The target is NT5C, a deoxypyrimidine 5'-nucleotidase from Micromonosporaceae, possibly one domain of the full protein: MKPVWLLDVDGVINAFRAGWWHTRPCIVQVWSATDAYDYRIRYEPRLVEAVRAVHHQGLAEVTWCTTWCSDAEALEEALGLPELPRAFTAPVKGADACTAKIEAARRVVASGRPLVWTDDVEVGHHAGECADWTAAGKALTIAPDESRGLRPGQVRRILAFLTGEPAPPFRAGGRAPRHVA

The starting binder is a 124-residue nanobody: QVQLVESVGGLVQPGDSLRLSCAASGPYFGRLDMAWFRQVPGKEREFVSHITLHGTTFYADSVEGRFTISRDSAKRTVYLQMNTLAPEDTAAYYCAARFHLPGDIDHPKLYESWGQGTLVTVSS

The predicted pose of the binder on its target:
């Protein structure tokens, strides 16, 4: 079965120092109809390129697992991403989002599909369960540094998990490795 | 809903120190960003300090170097250590909480829970 990548936004893509190798992140404004608020999203374009490539190459079902699910269309447009599946469709915030995120991860593992779970908060709060899944070879779980988001080495770990092969290193100023394109 | 309860404030002299605390109810403290705001009657609520769930700290320019925000996960409590207090620090101090969000730390609209406020008076 195709792996599922449960992808958070805040602290994963959106991070104050998101730029790789000390570069400045790209910045976009994204209107949240759910919150009636115009959010500033800071991101590394090479990370978004890698996400897009994983989706287009069919390496995983990249699925939003984030409070942004109810506003994902605006986010996708701003980041230049295609329409991605949402782990939940109703607006979910606060404590309900915390519950919805772990339930989504558990559903993926229970389905027998390999899981990639990137979430700067919830992976840590479920460290025991994540460790069990990892030891059984069922998942790769990553809690990025929330001030930086996903880093090149972490993306390489994801690609290696999805392909079963080592990923080439990213180069400063370069594009994602070729099997991410 | 997270409930927030601030410690009792106080009346102090210029140059004194004071430590405020804010206890959060329930099991969500480890998922919360915490902040302090302050308000003088007749003025809008002013950002003072913010600490993320991971411990990253931010300060308003007017308090940087004098105030320190910290958190204690075991006690589900955030603290504001206020050193070198001056009369312009006189205000009602409010503890605030939100589920983690990078950026926009000084916008009161983005905080979901608020304490009742505690008065700090610095003599002139």

Numbering runs sequentially along each chain, without an antibody scheme. The target site combines acidic residues (D10, D35, D120, E122, E146), rings (F16, Y37, Y39, H125) and small nonpolar side chains (A95, C98, V121). The nanobody's CDR1 loop lies by target E122 and H125, CDR2 meets V121 and E146, and CDR3 reaches A95, D10 and the strand tyrosines Y37 and Y39. All structures and effects here come from computational prediction, not measurement.

## Step 1: G30N+L110M

What happens with G30N+L110M, in CDR1 and CDR3?

Predicted binding is much weaker, so the starting design remains the current lead. There, the backbone of G30 hydrogen-bonds to target H125, and L110 rests against target Y37 and Y39. Asparagine restricts the backbone more than glycine, while methionine is more flexible than leucine. The variant cannot be placed reliably on the target, and either change could be responsible.

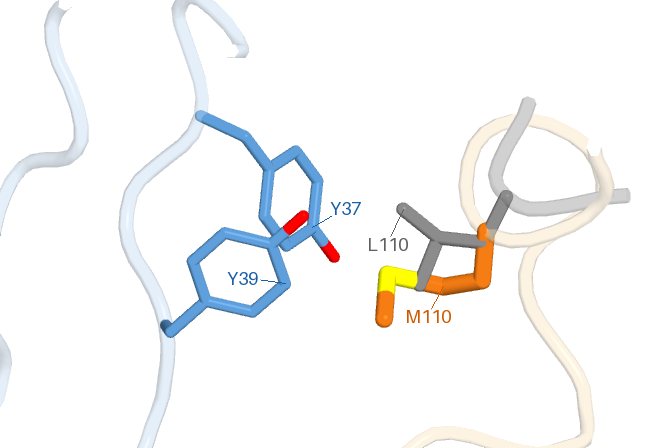
Binder L110M beside target Y37 and Y39, with the old side chain gray, the new one orange and target residues blue. Only one of the repeated predictions is pictured each time, with dashes for its possible hydrogen bonds; some don't hold up in repeat predictions, and the text doesn't count them.

## Step 2: K109H

How does K109H, in CDR3, fare?

It is predicted to impair binding and is dropped. Lysine hydrogen-bonds to the backbone of target A36 and leans on Y37, whereas the shorter histidine keeps only the Y37 contact. The lost bond may matter in this particular design, or the ring may simply fit awkwardly.

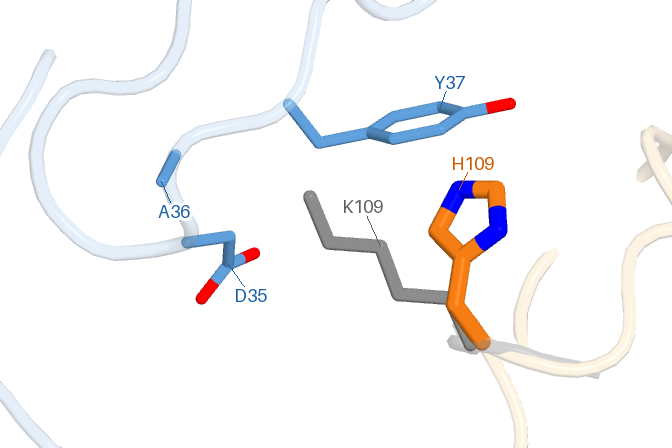
Binder K109H with target D35, A36 and Y37.

## Step 3: R31M+H107Y

What comes of pairing CDR1 and CDR3 changes in R31M+H107Y?

The variant is expected to be a much weaker binder, and the current lead stands. R31 lies against target C98, V121, E122 and H125 and forms a salt bridge with E122, while H107 only grazes target Y37. Methionine cannot supply that bridge, a plausible cause, but the variant has no dependable placement and the tyrosine may contribute.

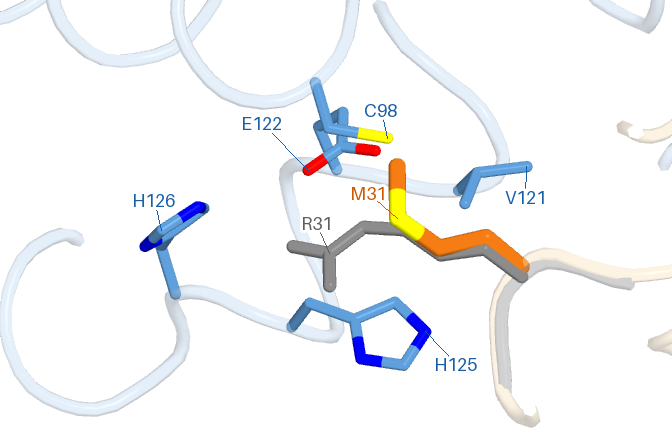
Binder R31M, laid onto the earlier design's pose, among target C98, V121, E122, H125 and H126.

## Step 4: L53V+H107V

What do valines in CDR2 and CDR3 do in L53V+H107V?

Predicted binding is improved, and this becomes the current lead. Shortening residue 53 nearly removes its contact with target V121, while V107 settles against target Y37, which histidine hardly reached. Elsewhere, binder H54 and T56 gain hydrogen bonds to target D120 and E146 respectively, and binder F58 meets target F16. This suggests that CDR2 seats differently, though neither valine can be credited alone.

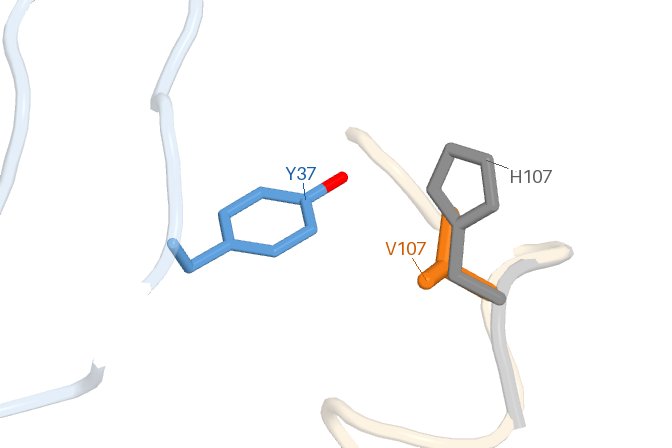
Binder H107V next to target Y37.

## Step 5: P102Y+V107F

How does CDR3 take the aromatic rings of P102Y+V107F?

Predicted binding is reduced, so neither is kept. Proline touches only target D10, whereas tyrosine also reaches G11, N14, A15 and E146, hydrogen-bonding to the backbone and side chain of E146. F107 stays on target Y37. However, binder L101 and L110 both lose target Y39, so the added bulk may displace the loop at a cost that outweighs the new contacts.

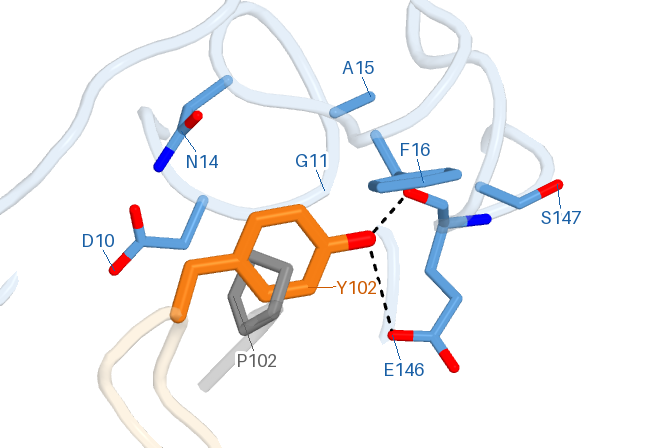
Binder P102Y among target D10, G11, N14, A15, F16 and E146.

## Step 6: R31Q+L110I

What is the effect of R31Q+L110I, in CDR1 and CDR3?

The pair is predicted to impair binding severely and is discarded. Glutamine is polar but lacks the charge that pairs R31 with target E122. Isoleucine shifts the branch point of the side chain facing target Y37 and Y39. No trustworthy complex emerges, but this second setback involving R31 hints that its charge or reach matters.

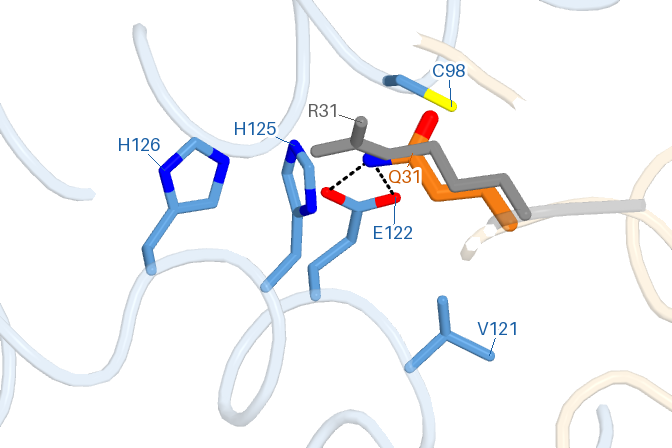
Binder R31Q with target C98, V121, E122, H125 and H126.

## Step 7: G30K+F99T

Where does G30K+F99T, again in CDR1 and CDR3, take the design?

Predicted binding is far weaker, and the current lead is retained. The F99 ring covers target G94, A95 and C98, small residues that let a flat side chain come close. Threonine is probably too short to do likewise, while lysine adds bulk and charge where G30 bonds to target H125. The variant's position is too uncertain to separate these explanations.

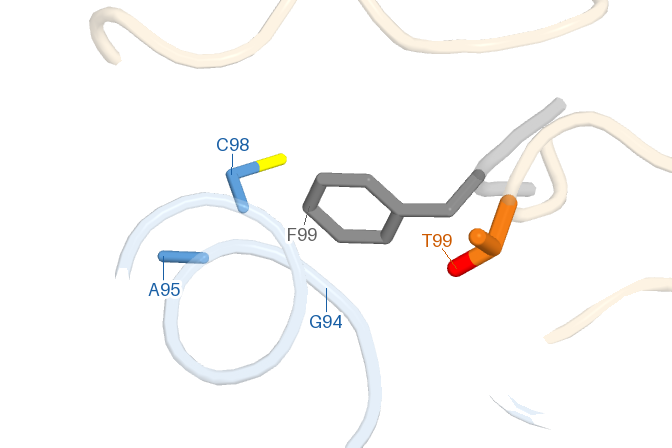
Binder F99T opposite target G94, A95 and C98.

## Step 8: T56L+L101R

What follows from T56L+L101R, in CDR2 and CDR3?

This variant is expected to be a stronger binder and takes over as the current lead. R101 preserves leucine's contact with target Y39, reaches D10, and forms salt bridges with D10 and D35. L56 gives up threonine's hydrogen bond to target E146 and only brushes E146 and S147. Arginine's long stem and positive tip seem suited to a ring flanked by acids, although its effect is not isolated.

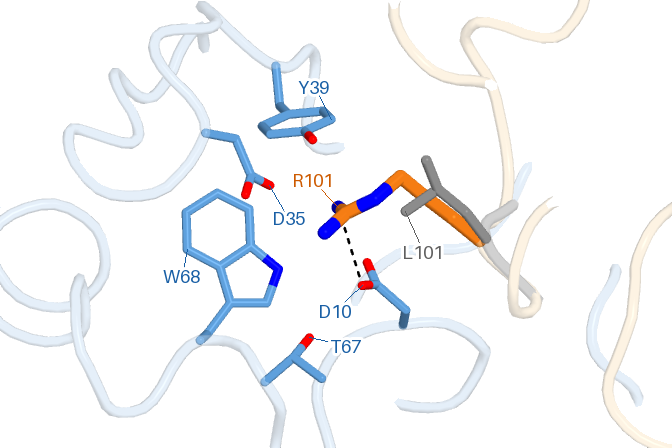
Binder L101R among target D10, D35, Y39, T67 and W68.

## Step 9: F99E+R101D

What if CDR3 gains acidic side chains through F99E+R101D?

Predicted binding is weaker, and both changes are set aside. E99 trades the ring's cover of target G94, A95 and C98 for contact with K93 and a hydrogen bond to the G94 backbone. D101 loses the salt bridges and target Y39, and puts a negative charge near target D10. Repulsion and lost nonpolar contact are both likely costs.

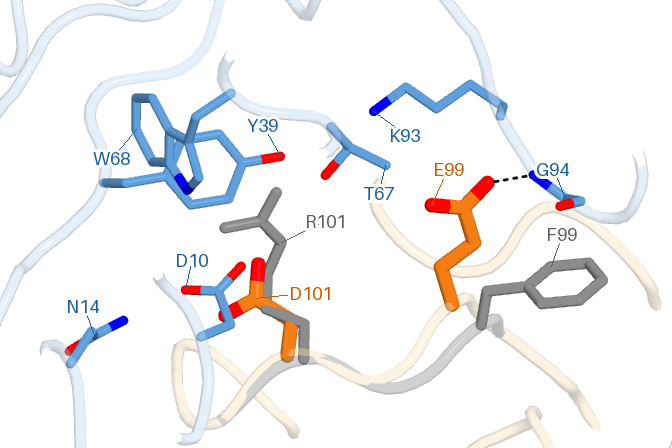
Binder F99E+R101D with target residues including D10, Y39, K93 and G94.

## Step 10: G30D+F58S

How does G30D+F58S, in CDR1 and CDR2, compare?

Predicted binding is essentially unchanged, so the current lead stays. D30 keeps the backbone hydrogen bond to target H125 and also nestles against that residue, suggesting that glycine is not essential. S58 loses target F16, and binder R101 sits less snugly on target D10. These effects may each be small, or they may cancel.

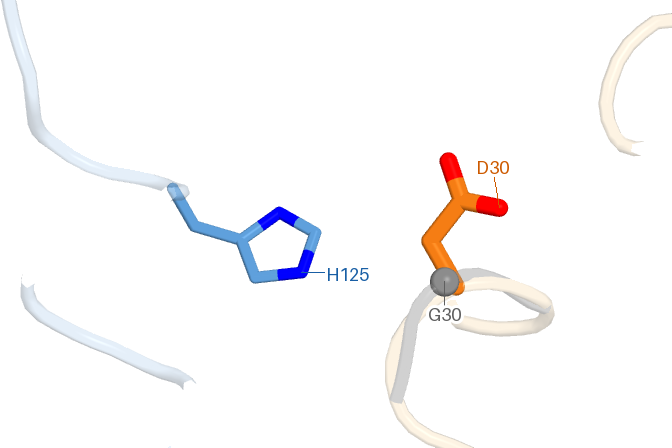
Binder G30D beside target H125.

## Step 11: L110D

What does L110D do on its own in CDR3?

It is predicted to impair binding greatly and is not kept. Leucine offers a nonpolar surface to target Y37 and Y39, and with aspartate the nanobody has no convincing placement. A short, charged side chain is costly to shield from water, so this position probably needs hydrophobic character.

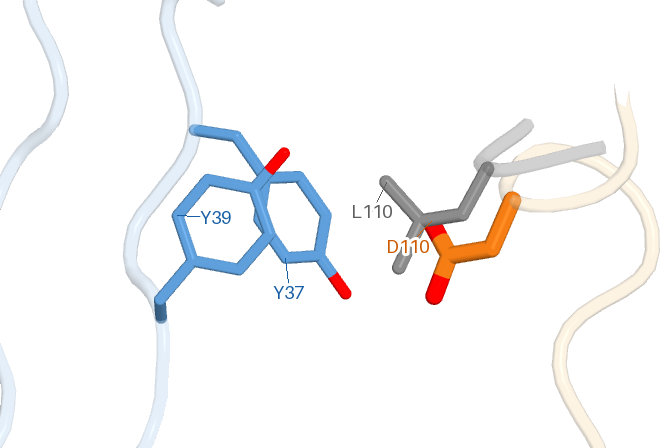
Binder L110D facing target Y37 and Y39.

## Step 12: H54V+P102R

How does the design respond to H54V+P102R, in CDR2 and CDR3?

Predicted binding is reduced, leaving the current lead in place. V54 still touches target E146 but loses V121 and the hydrogen bond to D120. R102 keeps contact with target D10 and bonds to it through its own backbone, without forming a salt bridge. Binder D33 also ends up near the similarly charged target E146. The lost histidine contacts, that repulsion or a poor arginine fit could each contribute.

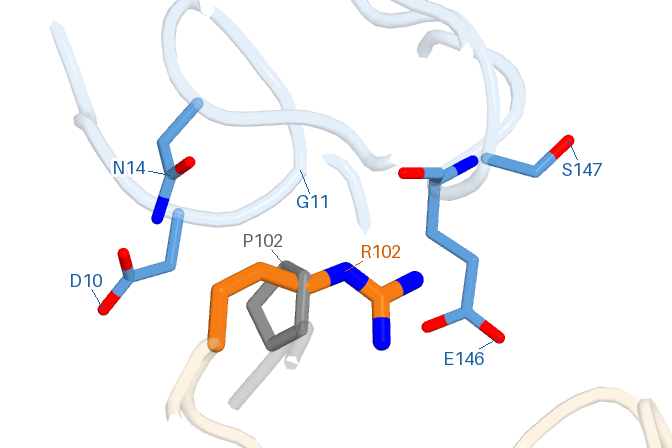
Binder P102R with target D10, G11, N14, E146 and S147.

## Step 13: P102I

And what about P102I alone in CDR3?

Predicted binding is much stronger, making this the current lead. Where proline meets only target D10, isoleucine fits along D10, G11, N14, A15 and F16, although binder R101 no longer rests on D10. A branched, nonpolar side chain appears to fill this target loop well. Tyrosine and arginine may be too large or polar, but each came with a second change.

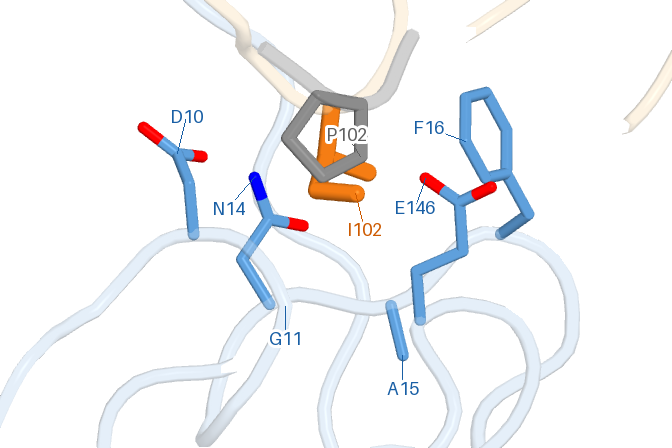
Binder P102I among target D10, G11, N14, A15, F16 and E146.

## Step 14: L110I

What does the CDR3 change L110I do without a partner?

Predicted binding stays about the same, and leucine is retained. Isoleucine holds target Y37 while losing Y39, so that second contact looks dispensable here. This points toward R31Q as the main problem in step 6, with the caution that the surrounding design has since changed.

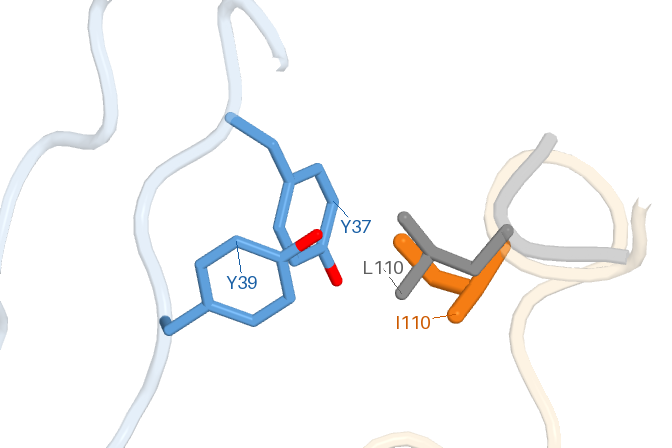
Binder L110I beside target Y37 and Y39.

## Step 15: K109W

How does a large ring in CDR3, K109W, affect things?

It leaves predicted binding roughly unchanged and is not adopted. Tryptophan loses lysine's hydrogen bond to the target A36 backbone and only skims Y37. The current lead evidently depends little on those contacts.

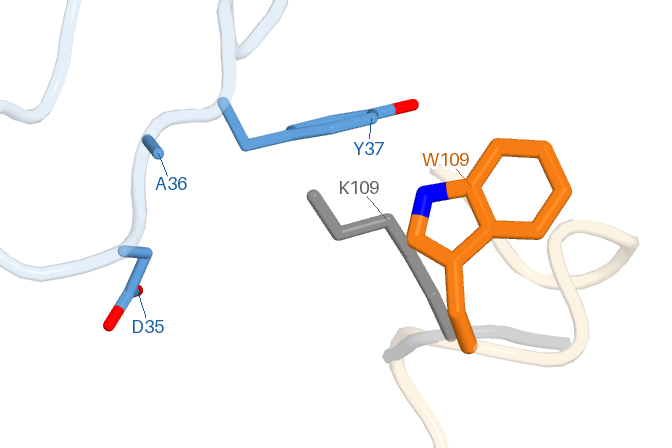
Binder K109W near target D35, A36 and Y37.

## Step 16: K109T

What happens with a small side chain there, K109T?

Predicted binding is again similar, so lysine stays. Threonine keeps no lasting contact with target A36, Y37 or anything else. The contacts do not explain why histidine was costly in step 2, though the changes adopted since may have made this position less important.

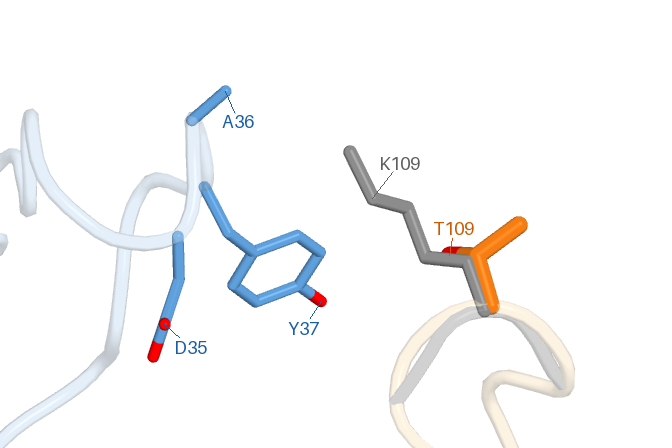
Binder K109T with target D35, A36 and Y37.

## The resulting design

The best design overall comes from step 13 and carries L53V+T56L+L101R+P102I+H107V. Its interface is modelled with confidence, and it is expected to be a much stronger binder than the starting nanobody.

Its sequence is: QVQLVESVGGLVQPGDSLRLSCAASGPYFGRLDMAWFRQVPGKEREFVSHITVHGLTFYADSVEGRFTISRDSAKRTVYLQMNTLAPEDTAAYYCAARFHRIGDIDVPKLYESWGQGTLVTVSS

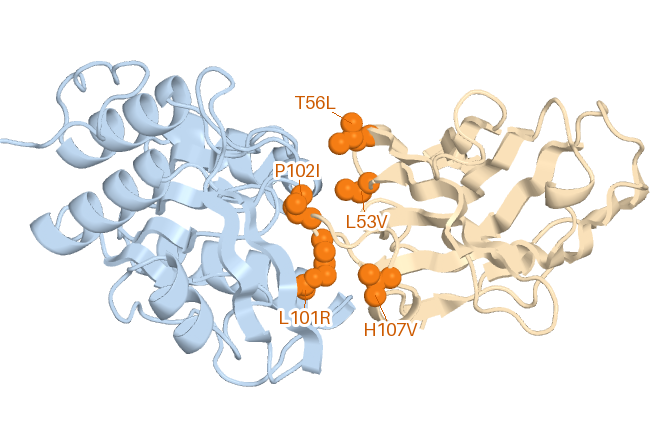
The whole final complex, with the target pale blue, the binder pale orange and side chains that differ from the start as orange spheres.

## What does this target want from a binder?

The predictions favor nonpolar CDR3 side chains of suitable size. The clearest evidence supports isoleucine at binder position 102, against the target loop from D10 to F16, and leucine or isoleucine at 110, against target Y37. Paired changes also support F99 over target G94, A95 and C98, and V107 on target Y37, adopted together with V53.

Near the target's acids, they favor positive charges and hydrogen-bonding groups: binder R31 at target E122, binder H54 at target D120, and binder R101 beside target Y39. This evidence also comes from paired changes, and the R101 salt bridges of step 8 are not evident in the final model. In that model, binder T52 and H100, never varied, hydrogen-bond to target E146, while binder L56 and F58 rest on target F16.

Binder position 109 is tolerant in the final design, and 30 can accept aspartate, at least alongside F58S. The predictions argue against aspartate at 110 and, less directly, against acids at 99 and 101, removing R31 or H54, and placing bulky rings at both 102 and 107.